Scientist: The target is a DUF1801 domain-containing protein from Stenotrophomonas: MTAPVDFTAKCFGANLRLTRDSDSSWRISLYTFVGKNKTLRNIAFACTHPGKVPRVVPPDADADTPAALWLGSAAFDLPDTLAPKIQAFLAEHAKGGAA

The starting binder is a nanobody: EVQLVESGGGVVQPGGSLRLSCAASGFTFRSYTMSWVRQAPGKGPEWVSSIFVHFGFPLYADSVKGRFTISRDNSKNTLYLQMNSLRPEDTALYYCARDPPDSEEVSEEFDFDHSSQGTLVTVSS

In silico complex, binder last:
């Protein structure tokens, strides 16, 4: 029984969902809601390449770049406050840690 | 301190065009999703358009889609709204607003923490 695990948060005004679907399958979606009916609108979606895990890249103050989450060939900028929370989530679920 | 100062409003005939600007200061502009909101006389606020941090992704209300274009210039800390094919029902006070960078909970709504005072757009013959 390997139920998917999710991390969700608001990320620079969009909603972020980072999901481990399997030991070798990770995905991210950035999305928002529009209209009275709150219709979901996708902004971006990415999956890991087989055998790869997402990783958080730290910010670079000299280059004036924020932290980022990398999945496959895609990178998604992260607020400074969210990056360590995602990093902890990855550490917990890449090692099979407790929730 | 956070400041948002808009300009570009005025009186224009139906079918005309206007470009609104919103100059930002006191915060890292590129790290905020930015929005335009309007309020017609005697009505509540109506969301018009947003431009997200990621990829400059634009989003529009159905009532303005295809006629309005949101854009931003992060090097000038400025948000824009190009309004084409204007109609009398576009008459409103237009203001810009910013959405905070993060929260531990997802949201179905924008959560504006600062907004400008507004610039009046009047579309009339």
């Amino acid at each position: 029984m390997t139920a998917p695990v999710d991390f969700t948060a608001k990320c620079f005004g969009a909603n972020l969902r980072l999901t481990r679907d399997s030991d070798s399958s990770w995905r991210i979606s950035l999305y928002t809601f529009v209209g009275k009916n709150k219709t979901l609108r996708n902004i971006a979606f990415a999956c890991t390449h087989p055998g790869k895990v997402p990783r958080v890249v730290p910010p670079d103050a000299d280059a004036d770049t924020p932290a980022a989450l990398w999945l496959g060939s895609a990178a998604f900028d992260l607020p400074d406050t969210l990056a360590p929370k995602i990093q902890a989530f990855l550490a917990e679920h890449a090692k099979g840690g407790a929730a | 301190e956070v400041q948002l100062v808009e300009s570009g409003g005025g009186v224009v005939q139906p079918g005309g065009s206007l470009r609104l600007s919103c100059a930002a200061s006191g915060f890292t502009f590129r790290s905020y999703t930015m929005s335009w909101v309007r309020q017609a006389p005697g009505k509540g606020p109506e969301w018009v358009s947003s431009i997200f941090v990621h990829f400059g992704f634009p989003l529009y209300a159905d009532s303005v889609k295809g006629r309005f274009t949101i854009s931003r210039d992060n090097s000038k800390n400025t948000l824009y709204l190009q309004m084409n094919s204007l109609r009398p029902e576009d008459t409103a006070l237009y203001y810009c607003a910013r959405d905070p960078p993060d929260s531990e909970e997802v949201s179905e709504e924008f959560d504006f923490d600062h907004s400008s005072q507004g610039t009046l757009v009047t579309v009339s013959s």

How does it sit on the target?

Colleague: Every structure and binding effect here comes from computation, not experiment. Numbering runs sequentially along each chain, with no antibody scheme. The binder's Ser31 in CDR1, Val53 and His54 in CDR2, and Pro101 in CDR3 surround Phe12, on a target loop. Binder Phe52, Phe55 and Phe57 cover a strand surface that includes target Ile43, Ala44 and Phe76. CDR3 also pairs with the backbone of target Lys10 and forms salt bridges with target lysines.

Scientist: I'm tempted to drop the candidate with arginine 30 to asparagine, valine 53 to phenylalanine and serine 107 to tyrosine. Would that mean missing a better binder?

Colleague: No, drop it; predicted binding declines sharply. In the parent sequence, Arg30 forms a salt bridge with target Asp64, Val53 touches target Phe12, and the Ser107 backbone hydrogen-bonds to target Asn15. Lost charge and added bulk may both hurt, but there is no reliable pose to check.

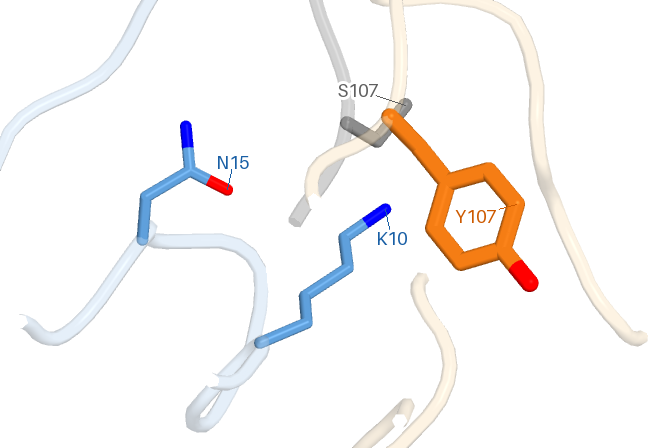
Serine 107 to tyrosine near target Lys10 and Asn15, with the old side chain gray, the new one orange and target residues blue. In every panel, a dashed line is a polar contact in that particular model; the text goes by what most predictions agree on, which may be fewer bonds.

Scientist: Would serine 31 to aspartate with phenylalanine 55 to asparagine disrupt binding?

Colleague: Yes, binding is predicted to weaken. Binder Ser31 normally rests against target Phe12, and Phe55 against target Ala44 and Phe76. The new contacts are uncertain, but a carboxylate and a small amide seem poor partners for those nonpolar surfaces.

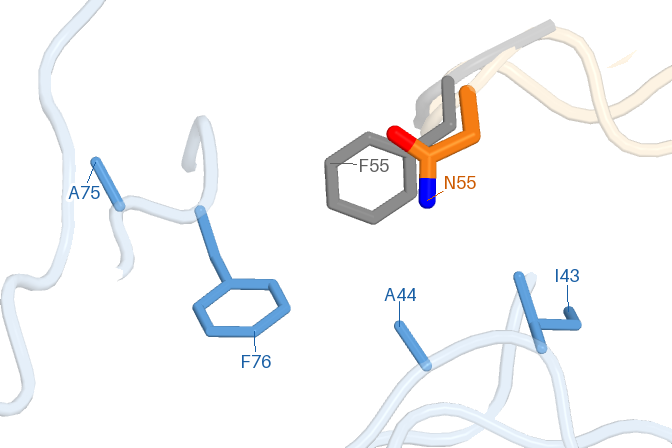
Phenylalanine 55 to asparagine, with target Ile43, Ala44 and Phe76.

Scientist: Estimate whether valine 53 to leucine with phenylalanine 110 to tyrosine improves, impairs or maintains binding.

Colleague: It likely impairs it, by a large predicted margin. Binder Val53 meets target Phe12, while Phe110 only grazes target Lys10 and Thr32. The longer leucine might crowd its site, but without a dependable pose, the contacts don't explain so large a loss.

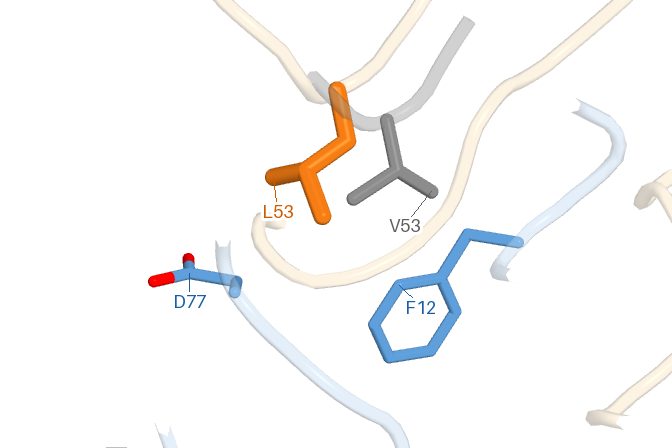
Valine 53 to leucine, with target Phe12 and Asp77.

Scientist: Does binding get worse or better with proline 101 to leucine and serine 107 to methionine?

Colleague: Much worse, the prediction says. Binder Pro101 lies against target Phe12, their backbones hydrogen-bonded, and the Ser107 backbone bonds to target Asn15. Larger side chains could reshape CDR3 and misalign those bonds, although this candidate's placement is unresolved.

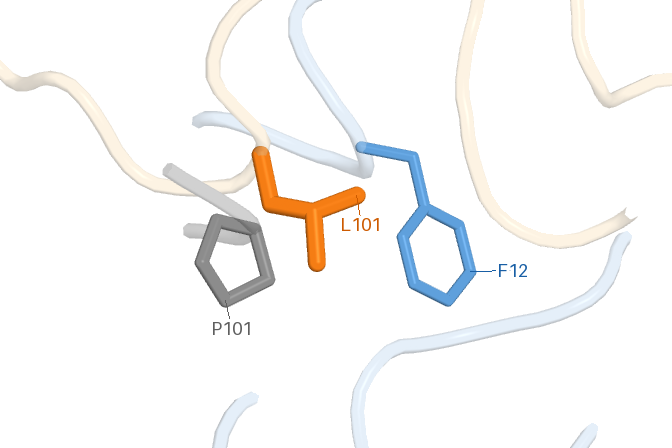
Proline 101 to leucine, with target Phe12.

Scientist: Is phenylalanine 57 to glutamate with serine 103 to methionine expected to enhance or reduce affinity?

Colleague: It is expected to reduce it greatly. Binder Phe57 covers target Arg41 and Ile43, and Ser103 pairs with the backbone of target Lys10. Glutamate could complement the arginine but would cover the isoleucine poorly, and methionine may crowd the backbone pairing. No trustworthy pose settles it.

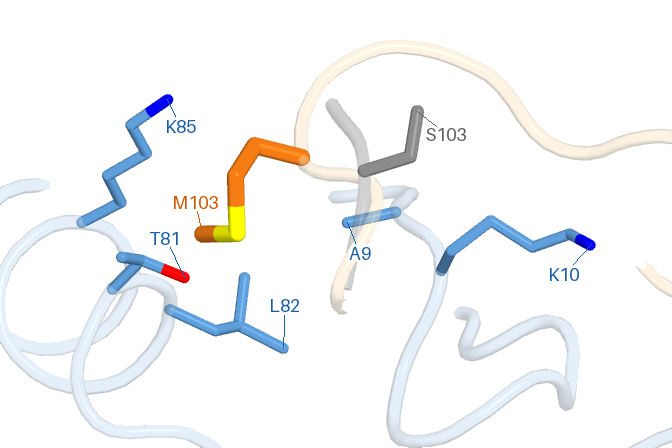
Serine 103 to methionine, with target Ala9, Lys10, Thr81, Leu82 and Lys85.

Scientist: Would I miss a better binder by dropping leucine 59 to tryptophan, combined with phenylalanine 110 to aspartate and aspartate 111 to serine?

Colleague: No, computed binding falls steeply, leaving no clear pose. Binder Leu59, just past CDR2, fits against target Thr32, Val34 and Arg41, where tryptophan may be too big. Binder Phe110 and Asp111 hardly reach the target, so any effect there may come through CDR3's shape.

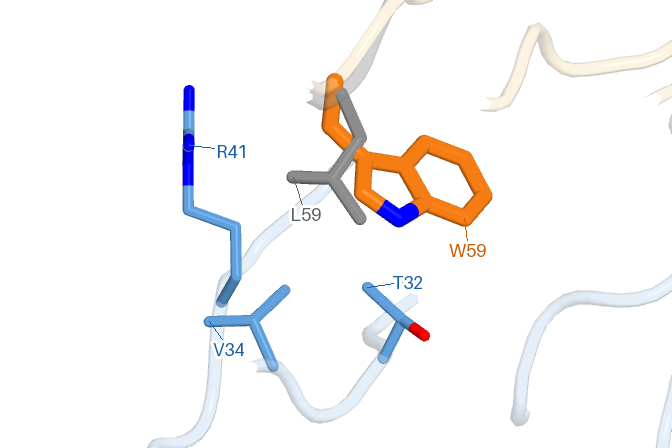
Leucine 59 to tryptophan, laid onto the parent sequence's pose, with target Thr32, Val34 and Arg41.

Scientist: Would arginine 30 to tyrosine with glutamate 108 to alanine disrupt binding?

Colleague: Yes, severe disruption is predicted. Tyrosine cannot keep Arg30's salt bridge to target Asp64, and alanine offers less surface than Glu108 to target Phe33 and Lys38. That is inference from the old contacts, since the new arrangement is uncertain.

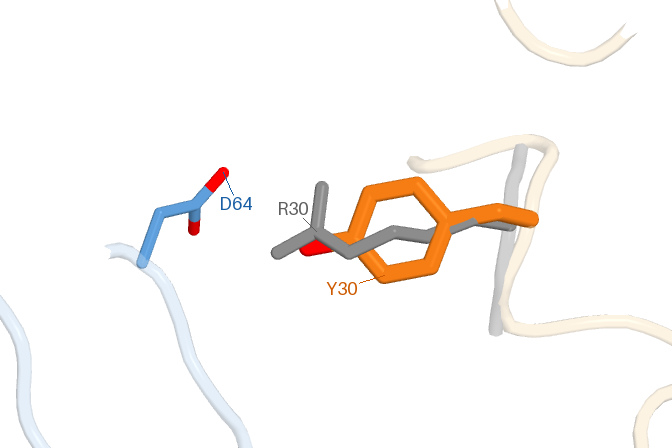
Arginine 30 to tyrosine, with target Asp64.

Scientist: What is your estimate for serine 31 to tyrosine with leucine 59 to threonine: improved, impaired or maintained binding?

Colleague: Improved, by prediction. Binder Tyr31 keeps the contact with target Phe12, reaches target Pro66 and hydrogen-bonds to the backbone of target Asp64. Binder Thr59 retains target Val34 but gives up Thr32 and Arg41. The ring's longer reach plausibly helps, though neither mutation is tested alone. Both enter the parent sequence.

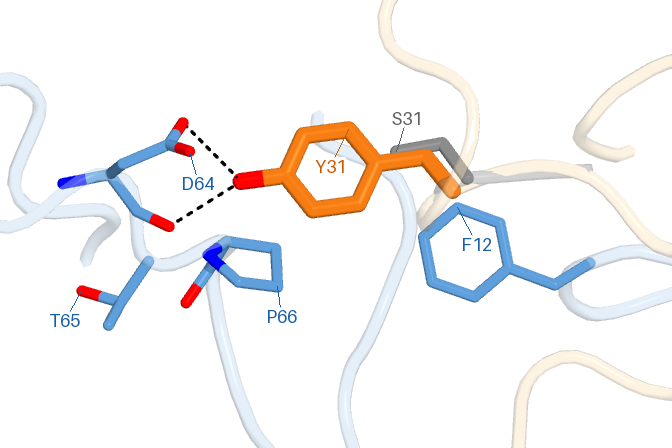
Serine 31 to tyrosine, with target Phe12, Asp64, Thr65 and Pro66.

Scientist: Can you tell me whether binding gets worse or better with tyrosine 31 to phenylalanine and glutamate 108 to arginine?

Colleague: Worse, most likely, as modelled. Binder Phe31 still touches target Phe12 and Pro66 but has no hydroxyl to bond with target Asp64. Binder Arg108 keeps target Phe33 and loses Lys38, perhaps through charge repulsion. Either loss could matter.

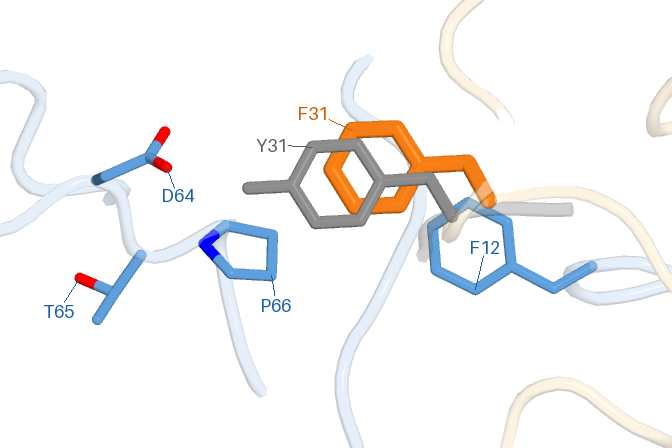
Tyrosine 31 to phenylalanine, with target Phe12, Asp64, Thr65 and Pro66.

Scientist: Is tyrosine 31 to phenylalanine affinity-enhancing or affinity-reducing when paired with phenylalanine 57 to leucine?

Colleague: It is expected to be reducing. The same hydrogen bond disappears, while binder Leu57 touches target Ile43 and adds Arg41, and binder Lys65 no longer sits near that arginine's like charge. The shared mutation is a suspect, but neither candidate isolates it.

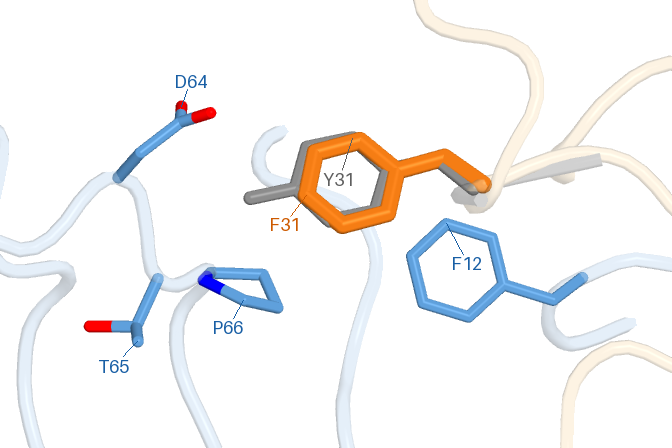
Tyrosine 31 to phenylalanine beside target Phe12 and Asp64 through Pro66.

Scientist: I'm inclined to leave out phenylalanine 52 to valine with proline 100 to valine. Would I lose a better binder?

Colleague: No, leave it out; predicted binding is far weaker. Binder Phe52 spans target Gly13, Ala14, Thr32 and Ile43, probably too wide a patch for valine. Binder Pro100 only brushes target Gly13 but may brace CDR3. The candidate cannot be placed reliably.

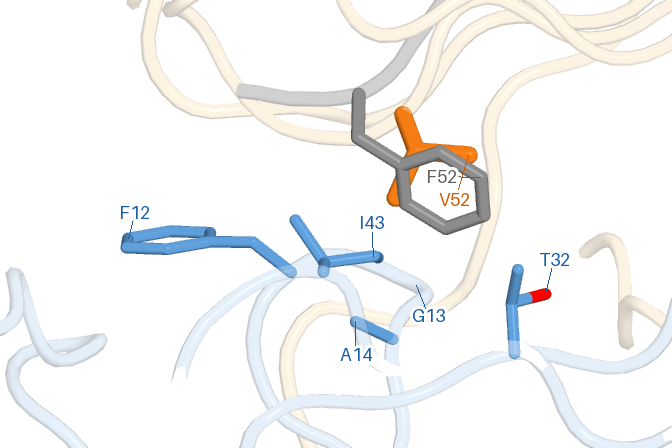
Phenylalanine 52 to valine, with target Gly13, Ala14, Thr32 and Ile43.

Scientist: Would serine 103 to aspartate with valine 106 to methionine disrupt binding?

Colleague: Yes, modelled binding suffers badly. Binder Ser103 bonds to the backbone of target Lys10, and Val106 nestles against target Thr8, Ala9 and Asn15. Added charge and length may stop CDR3 lying along that strand, though no convincing pose emerges.

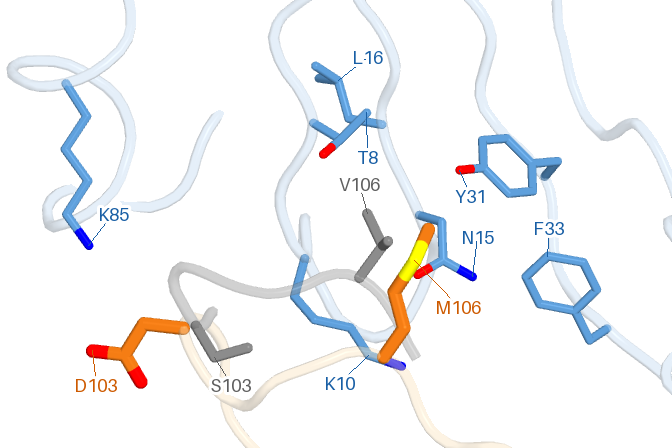
Valine 106 to methionine and serine 103 to aspartate, with target Thr8, Lys10, Asn15, Phe33 and Lys85.

Scientist: Estimate the effect on binding of tyrosine 31 to glycine, aspartate 102 to tyrosine and glutamate 108 to aspartate together.

Colleague: They are predicted to improve it. Binder Tyr102 trades aspartate's hydrogen bond to target Thr81 for broader packing across target Pro79, Thr81 and the helical Leu82 and Lys85. Binder Asp108 keeps target Phe33 and Lys38, adding a backbone hydrogen bond to the latter. These gains apparently outweigh the costs: Gly31 scarcely reaches target Phe12, and binder Asp99 and Glu104 lose their salt bridges to target Lys10 and Lys85. All three mutations carry forward.

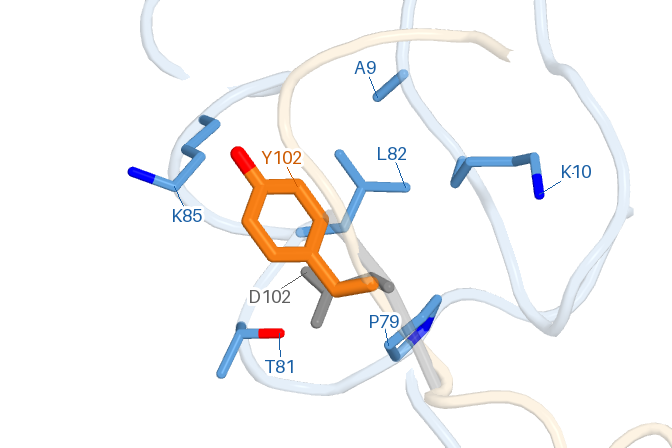
Aspartate 102 to tyrosine, with target Pro79, Thr81, Leu82 and Lys85.

Scientist: Is binding worse or better with glycine 31 to tyrosine and proline 58 to threonine?

Colleague: Better, according to the prediction. Binder Tyr31 again covers target Phe12 and Pro66, this time without its hydrogen bond, while binder Arg30 regains one to the backbone of target Asp64. Neither residue at binder position 58 makes a lasting contact, so the restored packing is the likelier cause, though threonine could act indirectly. Both join the parent sequence.

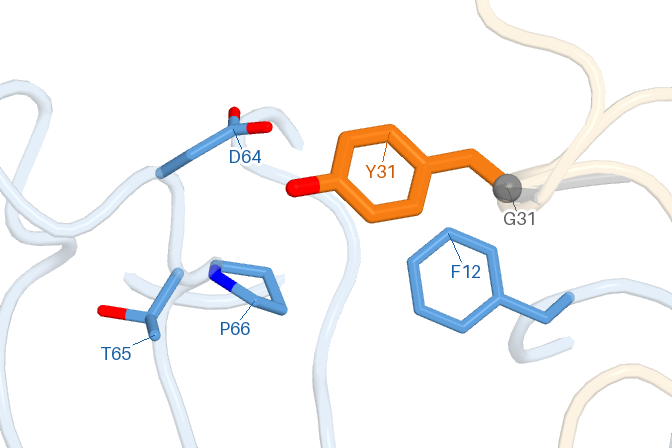
Glycine 31 to tyrosine, with target Phe12, Asp64, Thr65 and Pro66.

Scientist: Should phenylalanine 52 to isoleucine with tyrosine 102 to tryptophan enhance or reduce affinity?

Colleague: A large reduction is expected. Binder Ile52 keeps target Thr32 and Ile43 but loses Gly13 and Ala14. Binder Trp102 preserves most of tyrosine's packing and hydrogen-bonds to target Thr81. Despite some gains elsewhere, binder Trp47 and Thr59 leave target Val34, and Pro101 stops packing against target Phe12. As with valine, losing the ring at 52 may unseat the binder, but tryptophan could contribute.

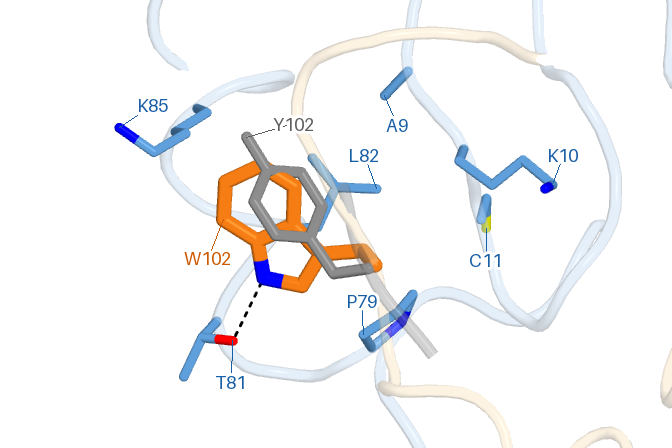
Tyrosine 102 to tryptophan, with target Pro79, Thr81, Leu82 and Lys85.

Scientist: I'm tempted to drop the candidate with arginine 30 to tyrosine, phenylalanine 57 to leucine and serine 103 to alanine. Would I miss a better binder?

Colleague: No, drop it; computed binding declines. Binder Tyr30 touches and hydrogen-bonds to target Asp64, but the salt bridge is gone. Binder Leu57 keeps target Arg41 and Ile43, and Ala103 keeps its pairing with target Lys10. The lost charge is the clearest difference, though not a proven cause.

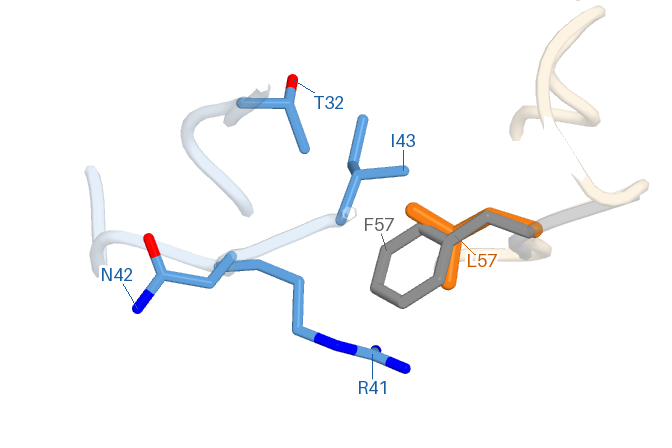
Phenylalanine 57 to leucine, with target Thr32, Arg41, Asn42 and Ile43.

Scientist: Would threonine 59 to leucine, proline 101 to glutamine and valine 106 to proline disrupt binding?

Colleague: No, predicted binding looks undisturbed. Binder Gln101 preserves proline's backbone bond to target Phe12 and its packing there and on target Pro79. Binder Leu59 exchanges target Val34 for Thr32 and Arg41. Binder Pro106 loses target Ala9 and Phe57 loses target Arg41, while Tyr31 regains its bond to target Asp64. The changes seem to balance, and the parent sequence stays.

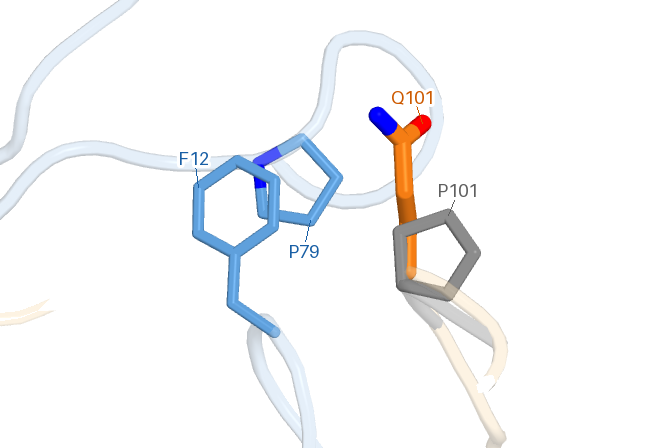
Proline 101 to glutamine, with target Phe12 and Pro79.

Scientist: Estimate whether proline 101 to glutamine with aspartate 111 to tyrosine improves, impairs or maintains binding.

Colleague: It likely maintains it, as modelled. Binder Gln101 again reproduces proline's contacts, and position 111 has no stable target partner before or after. Binder Tyr31 bonds to the backbone of target Asp64 without evident benefit. Neither mutation is kept.

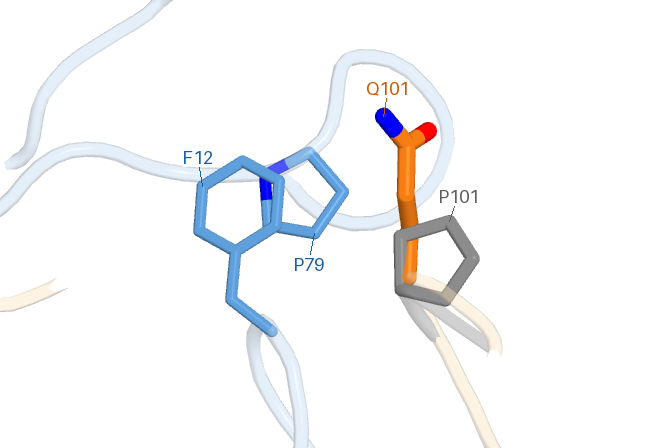
Proline 101 to glutamine beside target Phe12 and Pro79.

Scientist: Which design ranks best overall?

Colleague: The one carrying serine 31 to tyrosine, proline 58 to threonine, leucine 59 to threonine, aspartate 102 to tyrosine and glutamate 108 to aspartate. Its interface is confidently modelled, and it is predicted to bind far better than the start: EVQLVESGGGVVQPGGSLRLSCAASGFTFRYYTMSWVRQAPGKGPEWVSSIFVHFGFTTYADSVKGRFTISRDNSKNTLYLQMNSLRPEDTALYYCARDPPYSEEVSDEFDFDHSSQGTLVTVSS

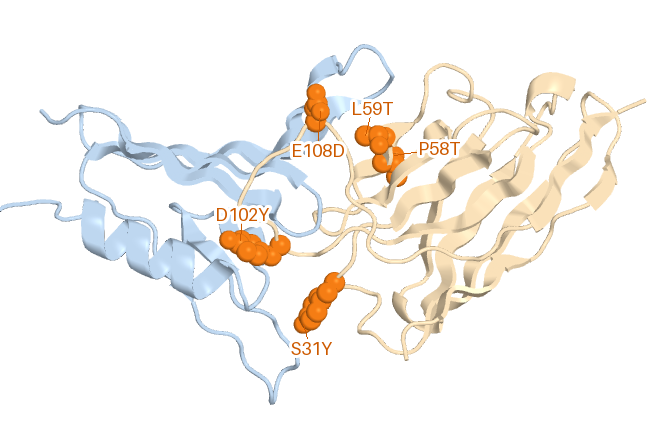
The final complex, with the target pale blue, the binder pale orange and side chains that differ from the start as orange spheres.

Scientist: What does this target want from a binder?

Colleague: The predictions favor broad aromatic packing: Tyr31 across target Phe12 and Pro66, Tyr102 against the target helix at Leu82 and Lys85, and Phe52, Phe55 and Phe57 around target Ile43. They also favor a positive Arg30 beside target Asp64 and an acidic residue at 108 near target Lys38. Compact side chains at binder positions 53, 103, 106 and 107 appear to suit the close fit around target Phe12 and its neighboring strands. Binder position 101 accepts proline or glutamine with its backbone bond intact, and 59 accepts threonine or leucine.

Because the mutations come in groups, these preferences are inferences. They argue against shrinking the binder's Phe52, making 55 or 57 polar, removing the charge at 30, putting a positive charge at 108, or adding bulk at 53, 59, 103, 106 or 107.